User: A tyrosine on one of the target's helices has several binder side chains gathered around it in the starting model. The target is a DUF2924 domain-containing protein from Pseudoroseomonas, possibly just one domain of it, and the binder is an 86-residue minibinder.

Target: MSDLKNSTADFTDDGAWMRSQLERIGETQAGLARFLQRNGDNRELTNIERSIRRMTAGDARVSGEMRAILGILRKRHERAAYQAQFLDWDDVDGVPTATTHDGYTLRITPQKGSRWLAQVDHHGTGYSVTFRPWEASVEKAKAVAMSMLDEARRRPETGR

Starting binder: SKEEEMRPLWKEMQPLYGEIYQAEKMLRNSKMDDDDREKLKKLLDRLLAKKKKVQDEIDELFDEIMEERDRDDDDDEDEDRRRRRR

Expert: That is the target's Tyr82, which lies against both binder helices. All structures here are models, and every effect on binding is an estimate untested by experiment.

User: Do the binder edits Tyr17Phe, Leu48Lys, Asp70Phe and Asp73Glu leave affinity intact?

Expert: Yes, predicted affinity is about the same, and the starting binder remains the working design. Phe17 lies against the target's Asp102 and Arg153 as tyrosine does, suggesting the hydroxyl is dispensable. Phe70 trades a salt bridge with target Arg74 for packing, Glu73 preserves the aspartate's salt bridges, and position 48 has no lasting contact.

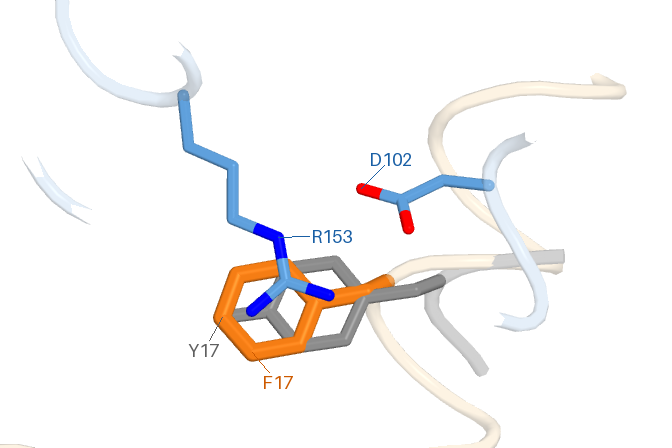
Tyr17Phe beside Asp102 and Arg153, with the old side chain gray, the new one orange and target residues blue. In every panel, a dashed line is a polar contact in that particular model; the text goes by what most predictions agree on, which may be fewer bonds.

User: How do Trp10Phe, Gln14Asp, Tyr17Leu and Met66Phe affect the thermodynamic favourability of binding?

Expert: It goes up in the prediction, and this mutant becomes the working design. Where Gln14 only grazes the target, Asp14 hydrogen-bonds to the side chain and backbone of its His101, despite the like-charged Asp102 nearby. Phe10 keeps target Gln83 and Phe86, exchanging Met146 for Tyr82. Leu17 retains the old contacts, and Phe66 adds target Arg79 to Lys75 and Glu78. The new hydrogen bonds plausibly help, but no edit is isolated.

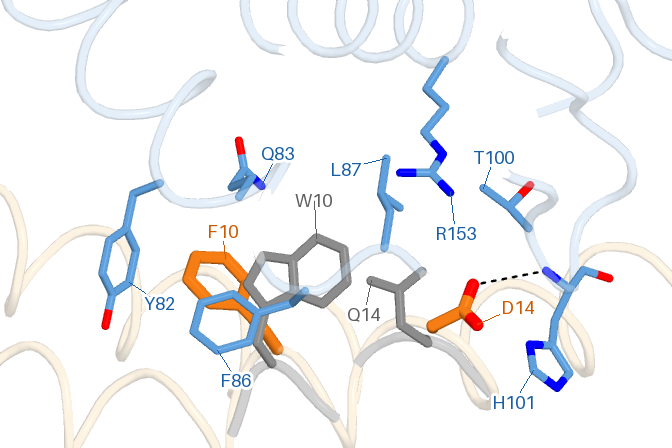
Trp10Phe and Gln14Asp with target Tyr82, Gln83, Phe86, His101 and Arg153.

User: Can Gly18Thr be regarded as beneficial for engaging the target?

Expert: No, it is predicted to be highly detrimental, leaving no reliable bound pose. Gly18, in the first helix, just brushes the target's His101 and Asp102. Having no side chain probably lets the helix approach that loop closely.

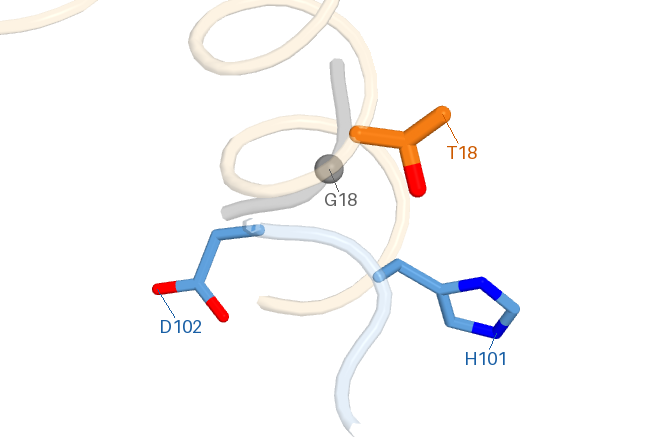
Gly18Thr beside target His101 and Asp102.

User: Do Phe10Pro, Gly18Asn, Gln55Glu and Arg85Asn render the binder less effective?

Expert: Yes, far less by prediction, and its placement becomes uncertain. Proline removes the ring resting on target Tyr82, Gln83 and Phe86 and may distort the helix, while asparagine may crowd position 18. The original Gln55 and Arg85 hardly reach the target.

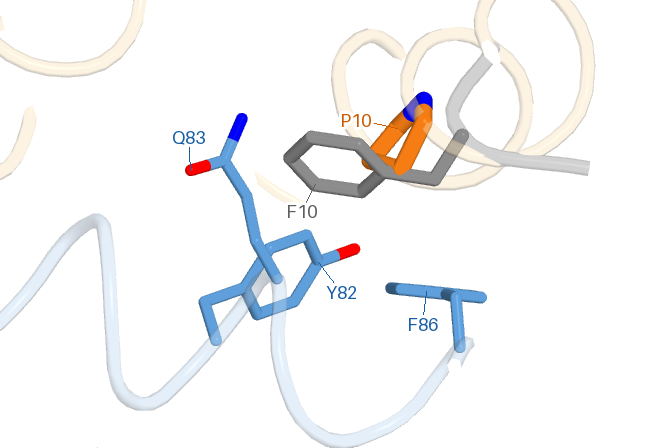
Phe10Pro with target Tyr82, Gln83 and Phe86.

User: Does affinity survive Phe10Leu, Tyr21Thr, Lys51Leu and Asp70Phe?

Expert: No, predicted affinity drops sharply. Leu10 keeps the same neighbours with a smaller surface. Thr21 loses the tyrosine's packing on target His122, though it hydrogen-bonds to Arg160. Phe70 forfeits salt bridges to target Arg74 and Lys75, and Leu51 removes a like charge near Arg160. Asp70Phe is tolerated in an earlier mutant, so suspicion leans toward the lost rings.

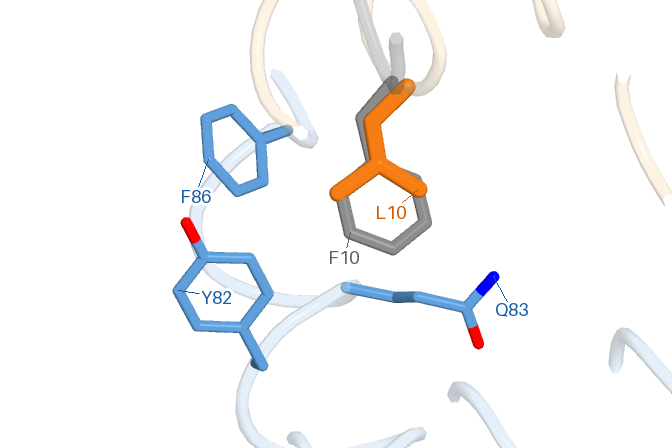
Phe10Leu with target Tyr82, Gln83 and Phe86.

User: What does Met6Tyr do to the favourability of binding?

Expert: Computed favourability rises, and the edit joins the working design. Methionine touches only the target's Tyr82, whereas tyrosine also packs against Phe86 and hydrogen-bonds to Gln83. A ring with a polar tip seems well suited to this aromatic patch with an amide in it. The binder's Phe10 also reaches target Met146.

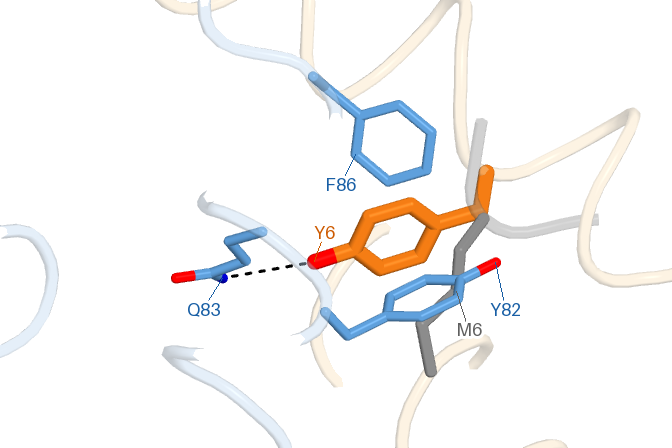
Met6Tyr with target Tyr82, Gln83 and Phe86.

User: Are Asp14Asn, Ile20Val and Tyr21Val beneficial?

Expert: No, they are predicted to be strongly detrimental, and the binder shifts. Asp14 in the working design has a salt bridge to target Arg153 and hydrogen bonds to His101; neutral Asn14 merely rests against His101. Val21 loses target His122, and position 20 stays off the interface. Either the lost charge or the lost ring could be responsible.

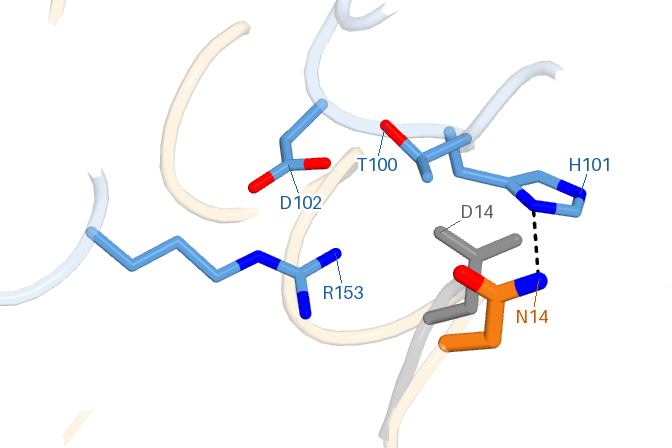
Asp14Asn with target Thr100, His101, Asp102 and Arg153.

User: Does Leu17Met make the binder less effective?

Expert: No, it is predicted to be about equally effective, so leucine stays. Both side chains lie against the target's Asp102 and Arg153, a spot that apparently accepts various sizeable hydrophobic groups.

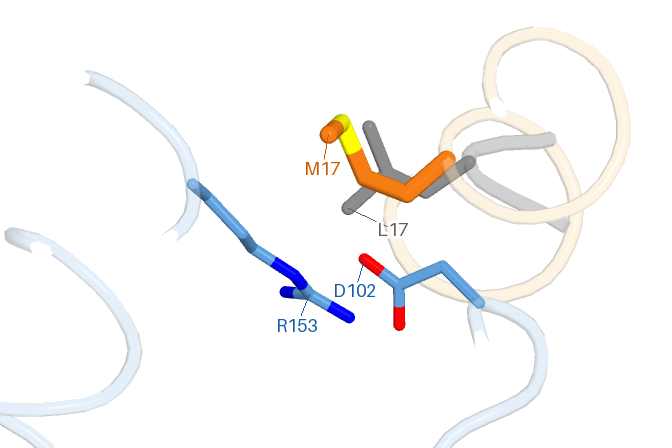
Leu17Met beside target Asp102 and Arg153.

User: Is affinity intact after Arg84Asn?

Expert: Yes, modelled affinity is essentially intact, and the working design stands. Near the binder's C-terminus, neither residue makes lasting contact with the target.

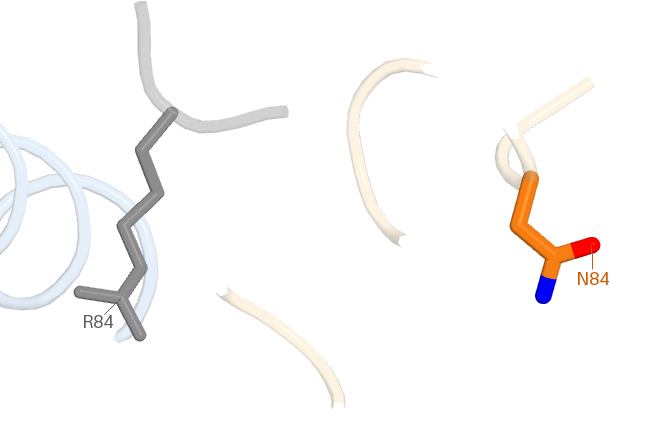
Arg84Asn, with the old binder laid onto the new pose and no target residue close enough to draw.

User: How does Phe62Lys affect the favourability of binding?

Expert: It is predicted to go down. Phe62, in the second helix, nestles among the target's Lys75, Glu78, Arg79 and Tyr82, while lysine only skims Gln83. Charged side chains have hydrocarbon stems that a ring can cover; lysine probably fills that space poorly and brings positive charge toward Lys75 and Arg79.

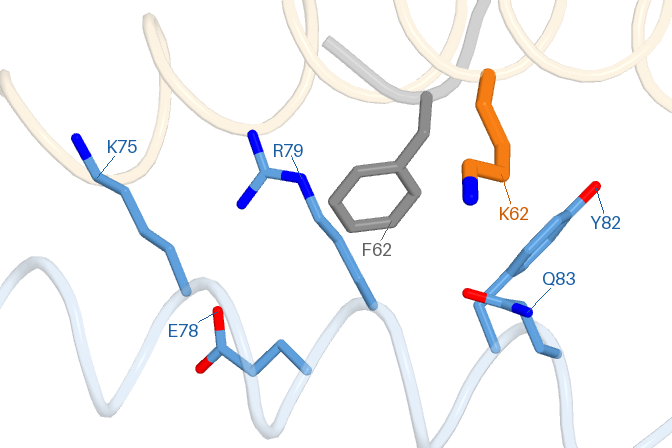
Phe62Lys with target Lys75, Glu78, Arg79, Tyr82 and Gln83.

User: Can Glu3Ile, Gly18Asp, Glu24Pro and Phe66Tyr be considered beneficial?

Expert: No, the predicted harm is large, with no dependable pose. Before the edits, Glu3 touches target Tyr82, Glu24 touches Arg160, and Phe66 covers Lys75 and Glu78. Aspartate at 18 would put bulk and negative charge beside target Asp102, and proline may break the helix. The effect of Tyr66 cannot be separated out.

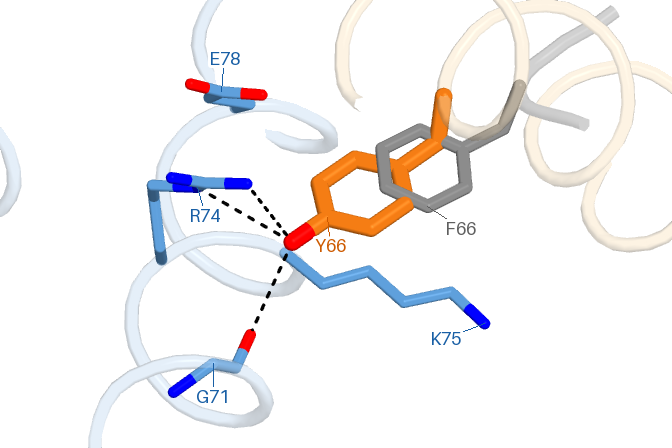
Phe66Tyr with target Arg74, Lys75 and Glu78.

User: Do Glu3His, Pro15Arg and Arg69Trp leave the binder less effective?

Expert: No, it is predicted to be more effective, and all three enter the working design. His3 adds a hydrogen bond to the glutamate's packing on target Tyr82, and Trp69 replaces arginine against that same ring with a broad aromatic face. Arg15, like proline, only brushes target His101, but may steady the helix. Each is a plausible contributor.

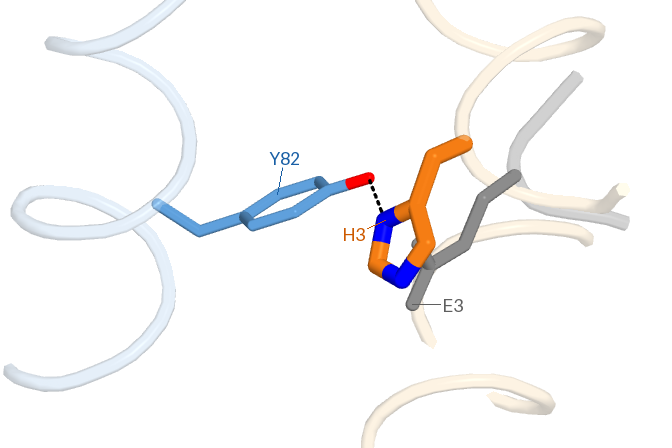
Glu3His beside target Tyr82.

User: Does Arg28Ser preserve affinity?

Expert: Yes, predicted affinity hardly moves, and the edit is not kept. Neither side chain at this first-helix position engages the target consistently.

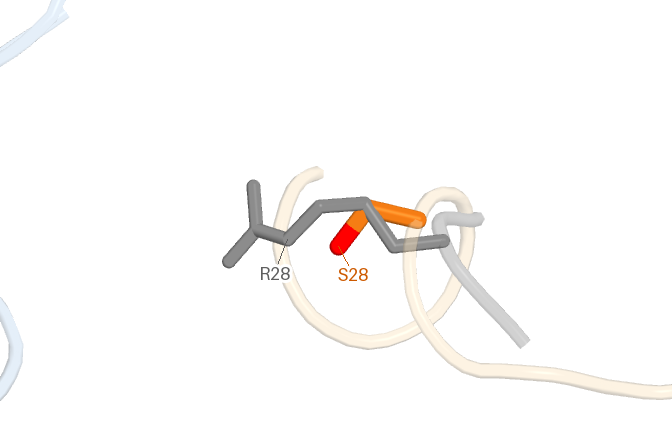
Arg28Ser, with no target residue near enough to draw.

User: How is favourability affected by Arg7Leu, Asp14Ile, Gly18Tyr and Tyr21Leu?

Expert: It falls steeply in the prediction, and no trustworthy pose emerges. The edits remove Arg7 from target Phe86, the Asp14 carboxylate from His101 and Arg153, and the Tyr21 ring from Asp102 and His122. A bulky residue at 18 might be enough by itself, given the threonine result.

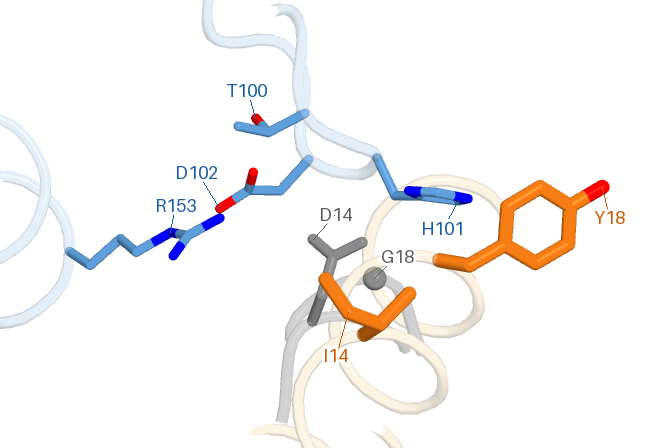
Asp14Ile and Gly18Tyr with target Thr100, His101, Asp102 and Arg153.

User: Are Arg7Tyr, Asp80Pro and Arg82Ala beneficial for engagement?

Expert: No, they are predicted to be detrimental. Tyr7 packs on target Phe86 as arginine does, but the binder's Phe10 loses target Gln83 and Met146, and its Lys11 loses a hydrogen bond to the Phe86 backbone. The ring may disturb its neighbours, though binder positions 80 and 82, both off the interface, could act indirectly.

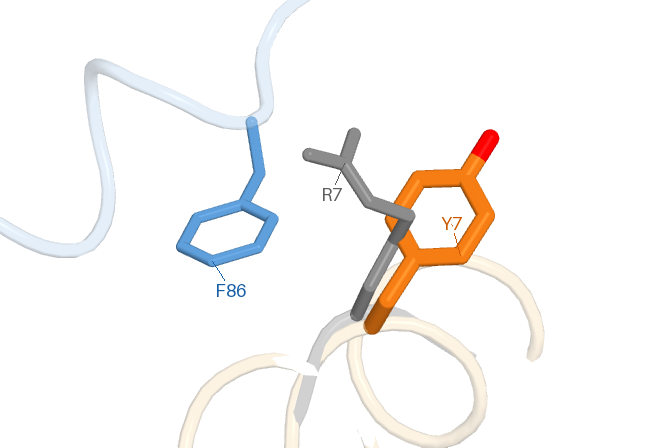
Arg7Tyr beside target Phe86.

User: Is the binder less effective with Lys11Ser, Asp14Tyr, Glu24Tyr and Asp63Gln?

Expert: Yes, much less, the models suggest. Ser11 loses lysine's salt bridge to target Asp88 and its hydrogen bond to Phe86. Tyr14 still packs on target Thr100 and His101 but lacks the aspartate's polar bonds, and Gln63 gives up salt bridges to Lys75 and Arg79. Position 24 makes no stable contact. The combined loss of charge pairing is the likely cause.

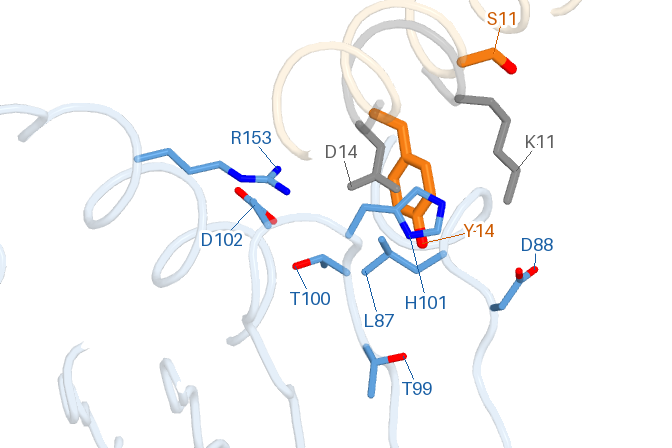
Asp14Tyr and Lys11Ser with target Asp88, Thr100, His101 and Arg153.

User: Does affinity hold with Lys11Tyr, Arg15Lys, Ile65Arg and Asp70Ser?

Expert: No, predicted affinity drops and the binder moves. Tyr11 and Ser70 lose the salt bridges to target Asp88 and Arg74, respectively. Arg65 only grazes target Tyr82, where isoleucine packs, and Lys15 loses a marginal touch on His101. Both polar and hydrophobic losses may contribute.

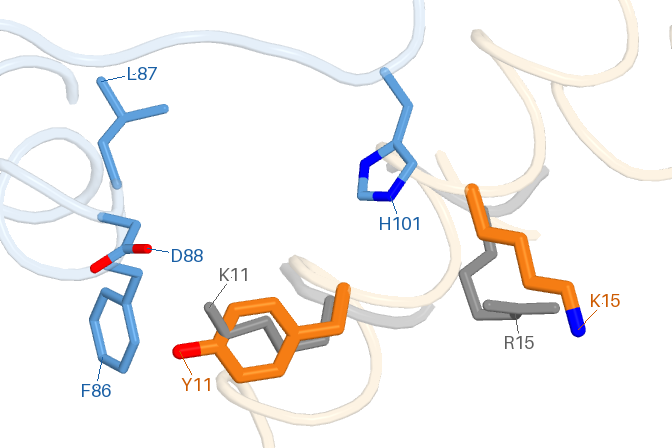
Lys11Tyr and Arg15Lys with target Phe86, Leu87, Asp88 and His101.

User: What happens to favourability with Phe10Asn, Arg15Met, Tyr21Ile and Ile65Gln?

Expert: It is predicted to fall greatly, with a shifted pose. Phe10 sits among target Gln83, Phe86, Leu87 and Met146, whereas small, polar Asn10 scarcely reaches Phe86. Ile21 only skims target Asp102 and His122, Gln65 leaves Tyr82, and Met15 leaves His101. Packing thins along both helices, which probably explains the decline.

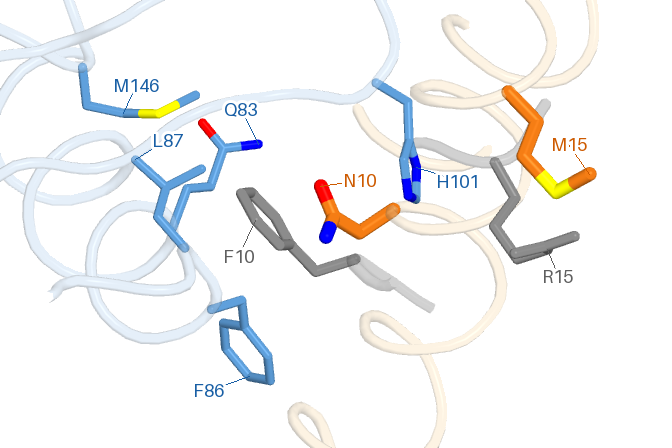
Phe10Asn and Arg15Met with target Gln83, Phe86, Leu87, His101 and Met146.

User: Which design comes out best overall?

Expert: The one carrying Glu3His, Met6Tyr, Trp10Phe, Gln14Asp, Pro15Arg, Tyr17Leu, Met66Phe and Arg69Trp. It is predicted to bind far better than the start, with a confidently modelled interface.

Final binder: SKHEEYRPLFKEMDRLLGEIYQAEKMLRNSKMDDDDREKLKKLLDRLLAKKKKVQDEIDELFDEIFEEWDRDDDDDEDEDRRRRRR

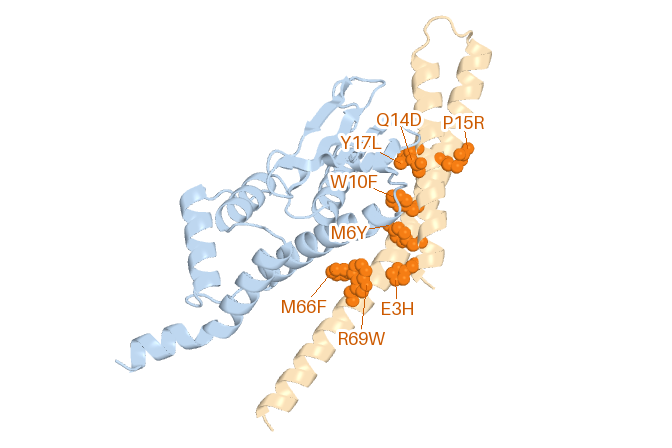
The final complex, with the target pale blue, the binder pale orange and side chains that differ from the start as orange spheres.

User: What does this target want from a binder?

Expert: The predictions favor rings and hydrophobic side chains around the target's Tyr82 and Phe86, supplied by the binder's His3, Tyr6, Phe10, Phe62, Ile65 and Trp69. Single edits support tyrosine over methionine at 6 and phenylalanine over lysine at 62.

Near the target's His101, they favor binder Asp14 for hydrogen bonds and pairing with Arg153, glycine at 18, a hydrophobic residue at 17, and Tyr21 against His122. Complementary charges complete the interface: binder Lys11 meets target Asp88, while binder Asp59, Asp63, Asp70 and Asp73 face target Arg79, Lys75, Arg74 and Arg24.

They disfavor a side chain at 18, smaller residues at 10 or 21, and removing the charge at 11 or 14, although only Gly18Thr is tested alone among these.